# Minibinder variants against a quercetin dioxygenase-like cupin

The target is a quercetin dioxygenase-like cupin family protein from the Bacteroidota/Chlorobiota group, and the sequence used may be one domain of it. Its binding site combines β-strands, which carry many nonpolar side chains, with loops rich in polar and charged residues. The binder is a helical minibinder of 76 residues.

Target sequence: MEQIINEIFEKGNQITNGYFTGNAFLNLLQEKDENNDFALGNVTFESGARTNWHTHPRGQVLIITDGTGIYQERGQVAQLIKKGDIINIPEDVEHWHGASAVSGMIHIAITNYKDEENVTWLQAVSEEEYAIANKQIQR

Starting binder sequence: RTEREERRARFSPKAKAFVEFVRNMRGSYAAHEGELRRQLRELSGADLLGLIVEVEERGLPHADELRELIKQFLII

A model of the two together, with the target as the first chain:
Amino acid sequence: MEQIINEIFEKGNQITNGYFTGNAFLNLLQEKDENNDFALGNVTFESGARTNWHTHPRGQVLIITDGTGIYQERGQVAQLIKKGDIINIPEDVEHWHGASAVSGMIHIAITNYKDEENVTWLQAVSEEEYAIANKQIQR
Amino acid sequence: RTEREERRARFSPKAKAFVEFVRNMRGSYAAHEGELRRQLRELSGADLLGLIVEVEERGLPHADELRELIKQFLII
Repeated sequence: MEQIINEIFEKGNQITNGYFTGNAFLNLLQEKDENNDFALGNVTFESGARTNWHTHPRGQVLIITDGTGIYQERGQVAQLIKKGDIINIPEDVEHWHGASAVSGMIHIAITNYKDEENVTWLQAVSEEEYAIANKQIQR
Repeated sequence: RTEREERRARFSPKAKAFVEFVRNMRGSYAAHEGELRRQLRELSGADLLGLIVEVEERGLPHADELRELIKQFLII
């Protein structure tokens, strides 16, 4: 089991919104405002933690700052993501992301708004789906 | 009329119910947090953005706790 060892930002508060499995933490760095038509946050995932499946109506960019994680689009093989990776998530693509089963993961998220909406949440990523994804990122 | 009244008029029925629930809450914030999360999950982004403004203007009780909870629904 690996630990997250280099935090750029404070971890923030545990996410309890019901759209995550496991323990994840949000530090909201920049809210949408007159000059910034996006939300910018630092998200820390403990091992095993992940988002539900979801979409973004104007896309999202993830910047992986520590640890190892998983990114998967619906219908595609899961992708290993690691420190230094940039993930450009197109609008309306169903996807999820989170930490791998053996390591935590930290990323910055830049989530663009379309008008006043930036996300549509779908179903949780089941334990079976998560296990398959973890096998897929092991080459 | 007022900006506050116009904002509230634009809330969906579910967002209006959320505001009423918060205003009629009795006891601790923590005792109600589960129900607050359930209701917030049903709201649109537009409702959530309007609610964050309402909290920041202190139009709702428990402003500090509500602000932190609602933020979890505005990002990610």

All structures and outcomes here are computed rather than measured, with each effect judged from a predicted interface.

At the start, binder helix 3 lies against target T16, N17 and Y19, while helix 4 meets target K32, Y113, E116 and E117. Helix 5 reaches both regions, and the binder's last two residues extend onto the target's strands. Each step edits the best design so far.

## Step 1: R37L

Binder R37, in helix 3, rests on target T16 and hydrogen-bonds to its backbone. With leucine here, the binder is predicted to bind far more strongly than the starting design.

L37 keeps the packing on T16 without the hydrogen bond. A compact nonpolar side chain may cover the threonine at less cost than a flexible, charged one. R37L is carried forward.

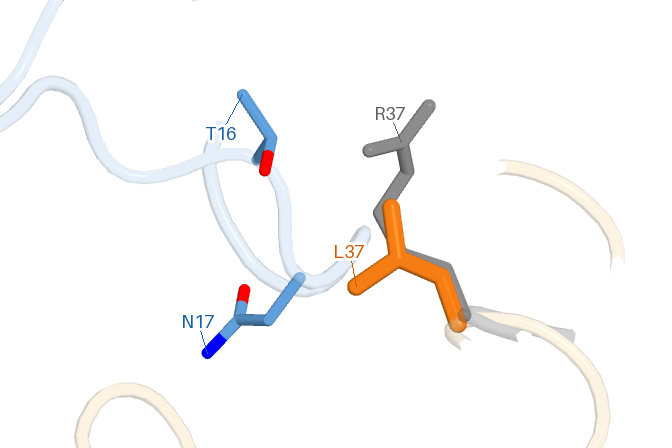
R37L near target T16 and N17, with the old side chain in gray, the new one in orange and target residues in blue. These views use one predicted model apiece and draw its polar contacts as dashes; some don't hold up in repeat predictions, and the text doesn't count them.

## Step 2: E68F and I75Y

Binder E68, in helix 5, hydrogen-bonds to target N13, and I75, in the tail, lies on target L26, L28, A39, L40 and G41. With both edits in place, the binder is predicted to outperform the best design so far.

F68 spreads over target N13, Q14 and L26, while Y75 meets target L28, E31 and A39. Binder K71 also gains a salt bridge to E31. The rings probably cover the strands more effectively, though this step cannot divide the credit. Both edits are kept.

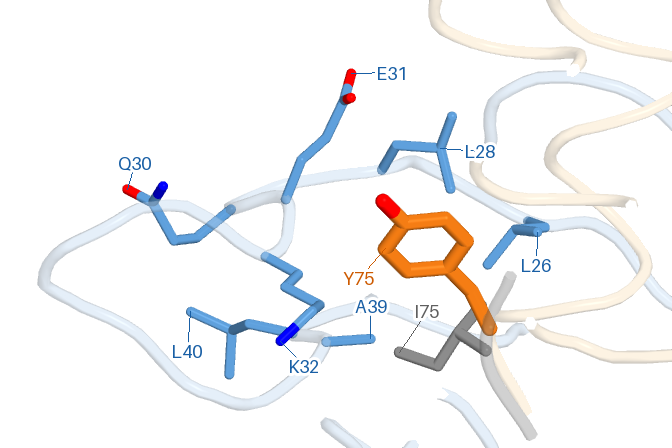
I75Y among target L26, L28, E31, A39 and L40.

## Step 3: F68W and Q72F

Binder F68 covers target N13, Q14 and L26. One turn along helix 5, Q72 hydrogen-bonds to target T16 and to the backbone of T16 and N17. Computed against the best design so far, the pair is strongly negative for binding.

W68 touches only N13. F72 packs broadly, from target N13 to N17 and on L26, but has no side-chain hydrogen bonds. Either the bulkier indole or the missing amide could be responsible, and neither edit is kept.

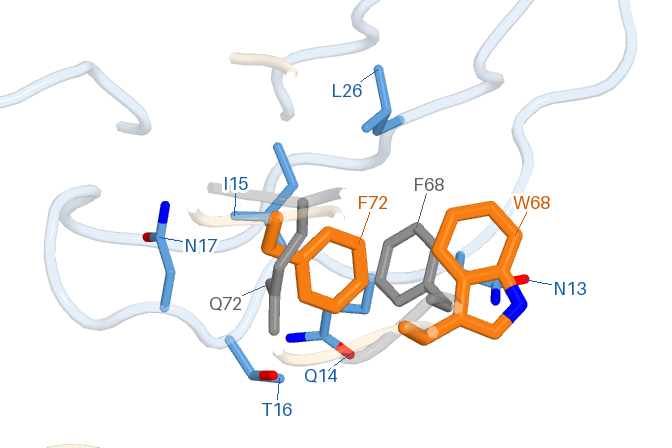
F68W and Q72F beside target N13 to N17 and L26.

## Step 4: L37Q

Binder L37 sits against target T16. Predicted binding by the L37Q variant trails that of the best design so far.

Q37 keeps that contact and adds hydrogen bonds to the side chain and backbone of T16. As with arginine, these bonds may not repay the cost of taking a polar group out of water. Leucine stays.

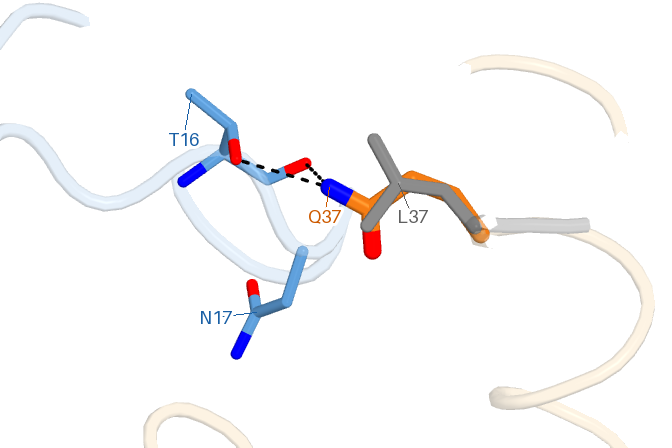
L37Q next to target T16 and N17.

## Step 5: L74F

Binder L74, at the end of helix 5, hydrogen-bonds through its backbone to target N118. Checked in silico, L74F looks like a downgrade.

F74 adds packing on target Y113 and N118, but backbone hydrogen bonds are lost from binder A46 to target E116 and E117, and from binder R41 to target Y19. Fitting the ring may shift the neighboring helices. The edit is set aside.

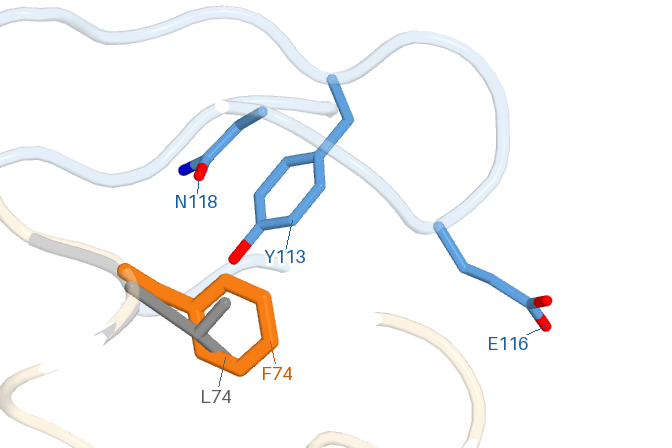
L74F with target Y113, E116 and N118.

## Step 6: F73Y and Y75L

Binder F73, in helix 5, leans on target N17 and Y19, and Y75 on target L28, E31 and A39. The doubly edited binder is expected to bind more weakly than the best design so far.

Y73 keeps the same partners, with no hydrogen bond to the target from its new hydroxyl. L75 trades target E31 for L26. An unpaired hydroxyl or a smaller side chain in the tail could explain the loss, and both edits are dropped.

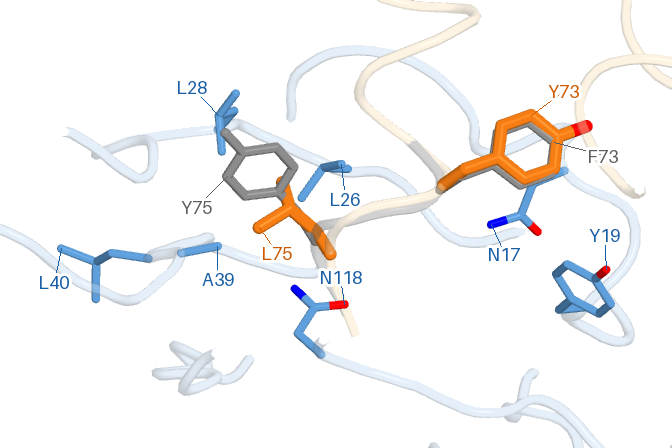
F73Y and Y75L near target N17, Y19, L26, L28 and A39.

## Step 7: R41L and L69F

Binder R41, in helix 3, hydrogen-bonds to the backbone of target N17 and lies against Y19. Binder L69, in helix 5, only grazes target T16. With both edits in place, the modelled binder falls far short of the best design so far.

L41 still contacts Y19 but loses the bond to N17, and F69 finds no stable partner on the target. The lost bond is a plausible cause, although the added bulk at 69 may also matter. Neither edit is retained.

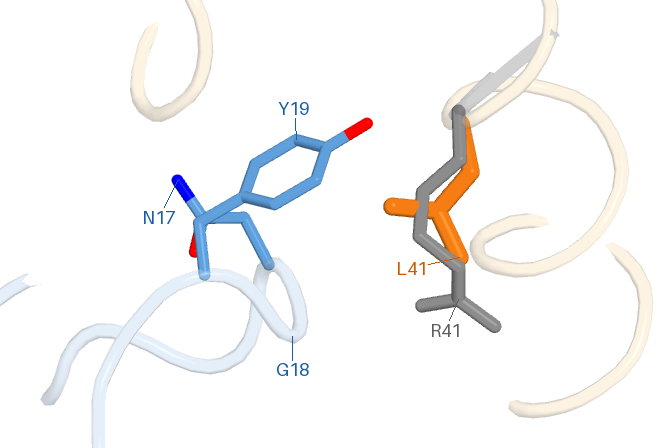
R41L beside target N17, G18 and Y19.

## Step 8: F68N and I76A

Binder F68 rests on target N13, Q14 and L26, and the terminal I76 on target W121. The computed effect of the pair on binding is strongly negative relative to the best design so far.

N68 hydrogen-bonds to N13 but gives up the ring's packing. A76 still touches W121, and its backbone bonds to target Q60. The contacts suggest a loss at position 68, though the edits are not separated here. The pair is discarded.

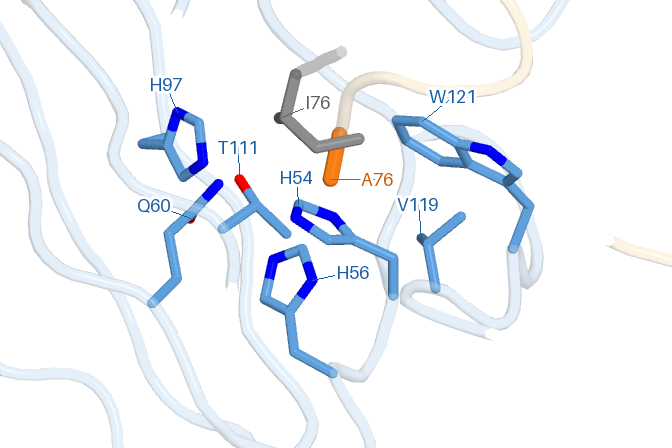
I76A among target H54, H56, Q60, H97 and W121.

## Step 9: R41V and L74F

Binder R41 engages target N17 and Y19, while the backbone of L74 bonds to target N118. Predicted binding by this variant lags far behind that of the best design so far.

V41 only brushes N17 and Y19. F74 packs as in step 5, and binder A46 again loses its backbone bonds. The drop is larger than for L74F alone, which suggests that valine is too short and nonpolar to replace arginine. The variant is not kept.

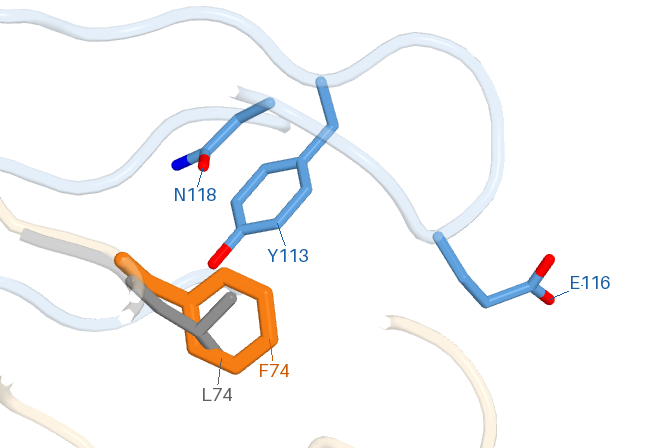
L74F, in the variant also carrying R41V, against target Y113, E116 and N118.

## Step 10: Q72T

The side chain of binder Q72 hydrogen-bonds to the target loop at T16 and N17. Checked in silico, Q72T looks like a large downgrade.

T72 touches target I15 and N17 and keeps its backbone bond to N17, but the side-chain bonds disappear. Threonine is polar, yet it probably lacks the reach and the donor and acceptor geometry of glutamine's amide. Q72 stays.

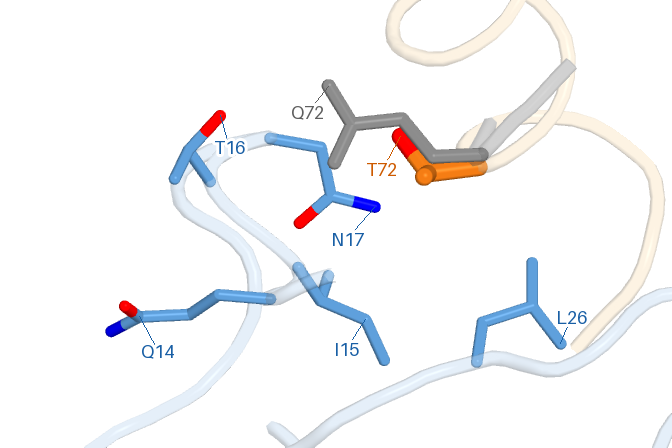
Q72T alongside target Q14 to N17 and L26.

## Step 11: G45H

Binder G45, in helix 4, makes a backbone hydrogen bond to target E117. With histidine here, the binder is predicted to bind far more weakly than the best design so far.

H45 lies against E117 and bonds to the backbone of target E116, while binder A46 loses both its packing and its backbone bond with E116. Glycine likely allows a close approach that a bulky side chain obstructs, and it is retained.

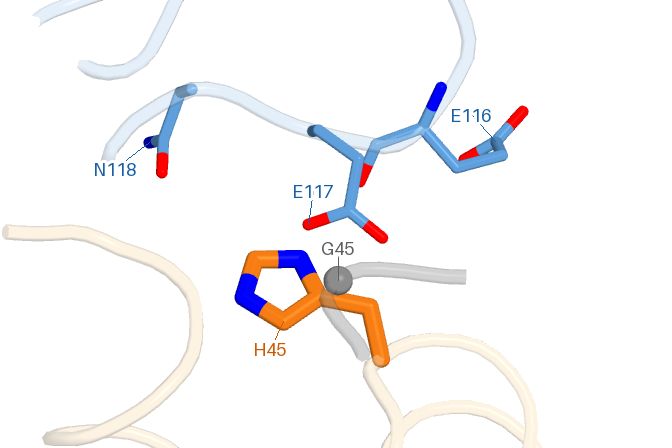
G45H at target E116, E117 and N118.

## Step 12: L74F and I76A

Binder L74 bonds through its backbone to target N118, and I76 touches target W121. With both edits in place, the binder is predicted to outperform the best design so far.

F74 packs against target Y113 and N118, A76 meets target H54 as well as W121, and binder Y75 extends to target L40 and G41. The backbone bonds lost in step 5 are lost here too. Only I76A distinguishes this variant from that one, so alanine helps when F74 is present, perhaps by letting the tail settle closer to the strands. Both edits are carried forward.

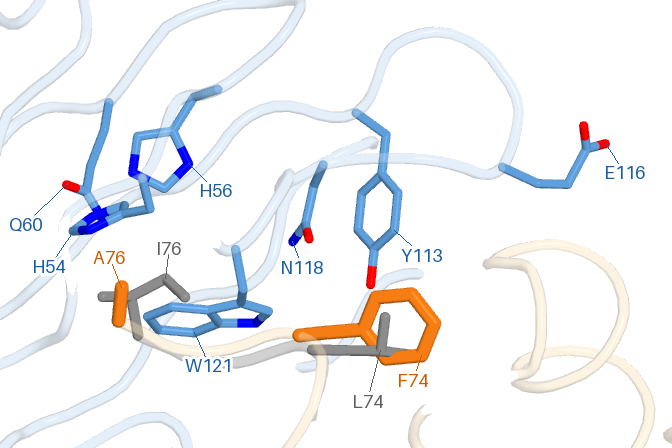
L74F and I76A with target H54, Y113, N118 and W121.

## Step 13: F68Y and Y75L

Binder F68 covers target N13, Q14 and L26, and Y75 now spans target L26, L28, A39, L40 and G41. Computed against the best design so far, the outcome is strongly negative for binding.

Y68 retains only N13, while L75 moves to target I15, F20 and L26. Each position leaves much of its former patch, so either may contribute. Both edits are dropped.

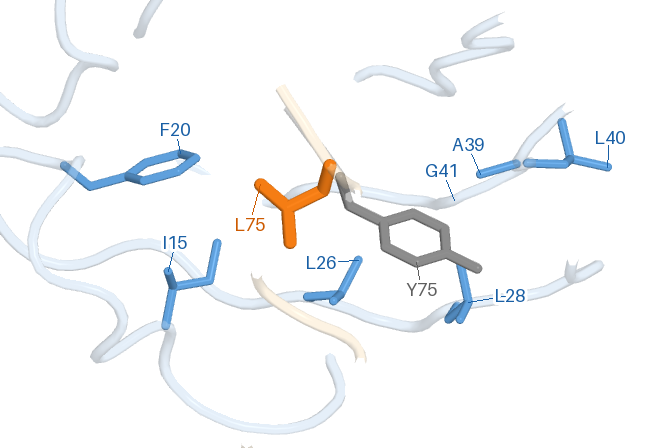
Y75L among target I15, F20, L26, L28 and A39 to G41.

## Step 14: Q72D and Y75L

Binder Q72 bonds to target T16 and N17, and Y75 lies across the strands around target L28 and A39. Predicted binding by this variant falls far below that of the best design so far.

The binder cannot be placed reliably, so no contacts are available to explain the result. In general, aspartate is shorter than glutamine and lacks its hydrogen-bond donor, which may matter here. Neither edit is kept.

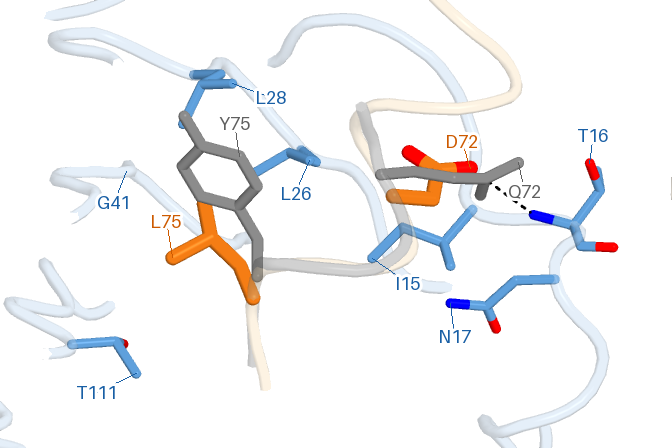
Q72D and Y75L with target I15, T16, N17, L26 and L28.

## Step 15: F68S and Q72F

Binder F68 sits on target N13, Q14 and L26, next to the bonds from Q72 to target T16 and N17. Checked in silico, the pair looks like a major downgrade.

S68 makes no lasting contact with the target. F72 packs against target N13, I15 and L26, partly taking over the vacated patch, but that apparently cannot make up for losing both the original ring and the amide. The pair is discarded.

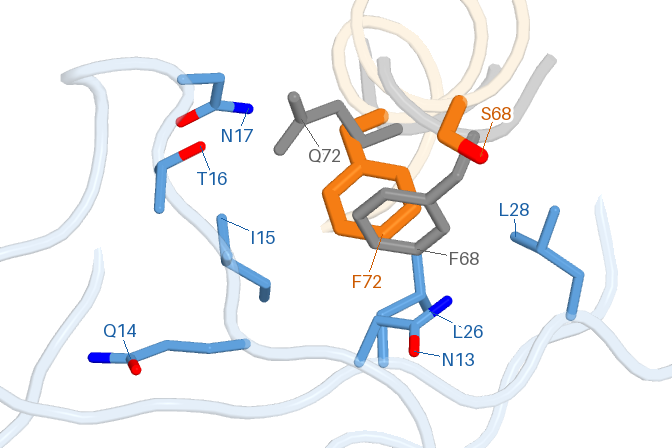
F68S and Q72F near target N13 to N17, L26 and L28.

## Step 16: Y75A

Binder Y75 contacts target L26, L28, A39, L40 and G41. The alanine variant is expected to bind more weakly than the best design so far.

A75 reaches only L26, and binder A76 loses touch with target H54. A methyl group is probably too small to cover this broad, largely nonpolar surface. Y75 stays.

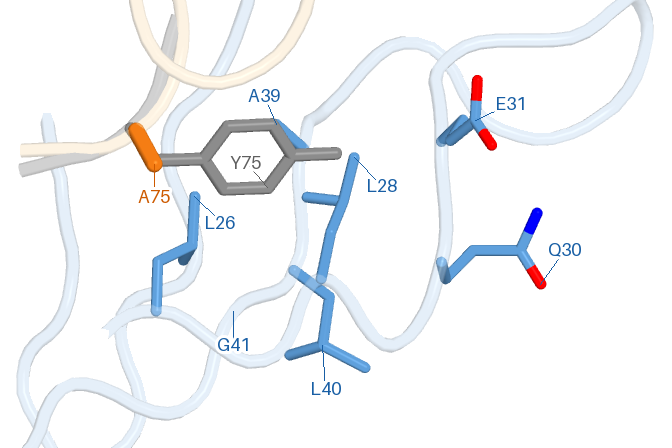
Y75A over target L26, L28 and A39 to G41.

## Step 17: F68H

Binder F68 packs against target N13, Q14 and L26. With F68H in place, the binder is predicted to underperform the best design so far by a wide margin.

H68 keeps only N13, as tryptophan and tyrosine do in steps 3 and 13. This single edit suggests that the patch suits the particular size and nonpolar character of a phenyl ring. F68 stays.

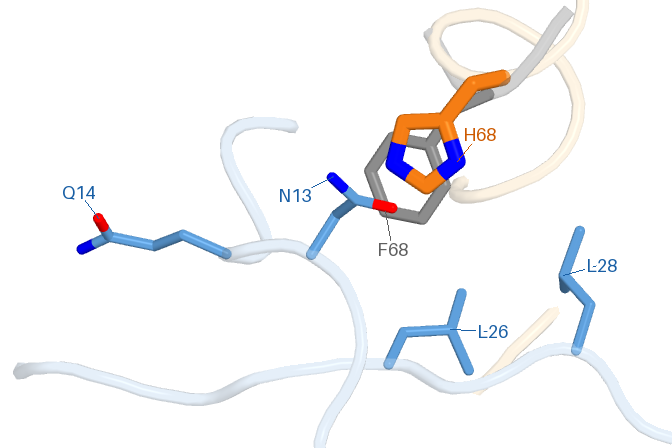
F68H beside target N13, Q14, L26 and L28.

## The best design overall

The top-ranked variant comes from step 12 and carries R37L, E68F, L74F, I75Y and I76A. It is predicted to bind far more strongly than the start, and its interface is modelled with confidence.

Final binder sequence: RTEREERRARFSPKAKAFVEFVRNMRGSYAAHEGELLRQLRELSGADLLGLIVEVEERGLPHADELRFLIKQFFYA

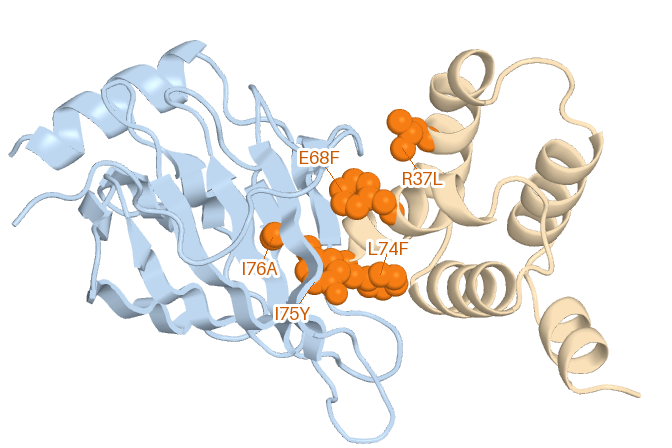
The final complex, with the target in pale blue, the binder in pale orange and side chains that differ from the start as orange spheres.

## What this target wants from a binder

The predictions favor an interface built around binder helix 5 and the tail, with aromatic rings on the target's strands. Phenylalanine at binder 68 covers target N13, Q14 and L26, and tyrosine at 75 spans target L26, L28 and A39 to G41. Phenylalanine at binder 74, against target Y113 and N118, is favored when paired with a small alanine at 76.

Along the target's loops, the predictions favor long polar side chains that reach the backbone: glutamine at binder 72 for target T16 and N17, and probably arginine at binder 41 for N17. Binder 37 does better with nonpolar leucine on target T16, and binder 45 with glycine close to target E117.

The predictions argue against arginine or glutamine at binder 37, bulk at 45, histidine at 68, loss of the amide at 72, alanine at 75, and F74 alongside I76. Other replacements at 68, nonpolar residues at 41 and leucine at 75 also fare poorly, though they appear only in combination with other edits.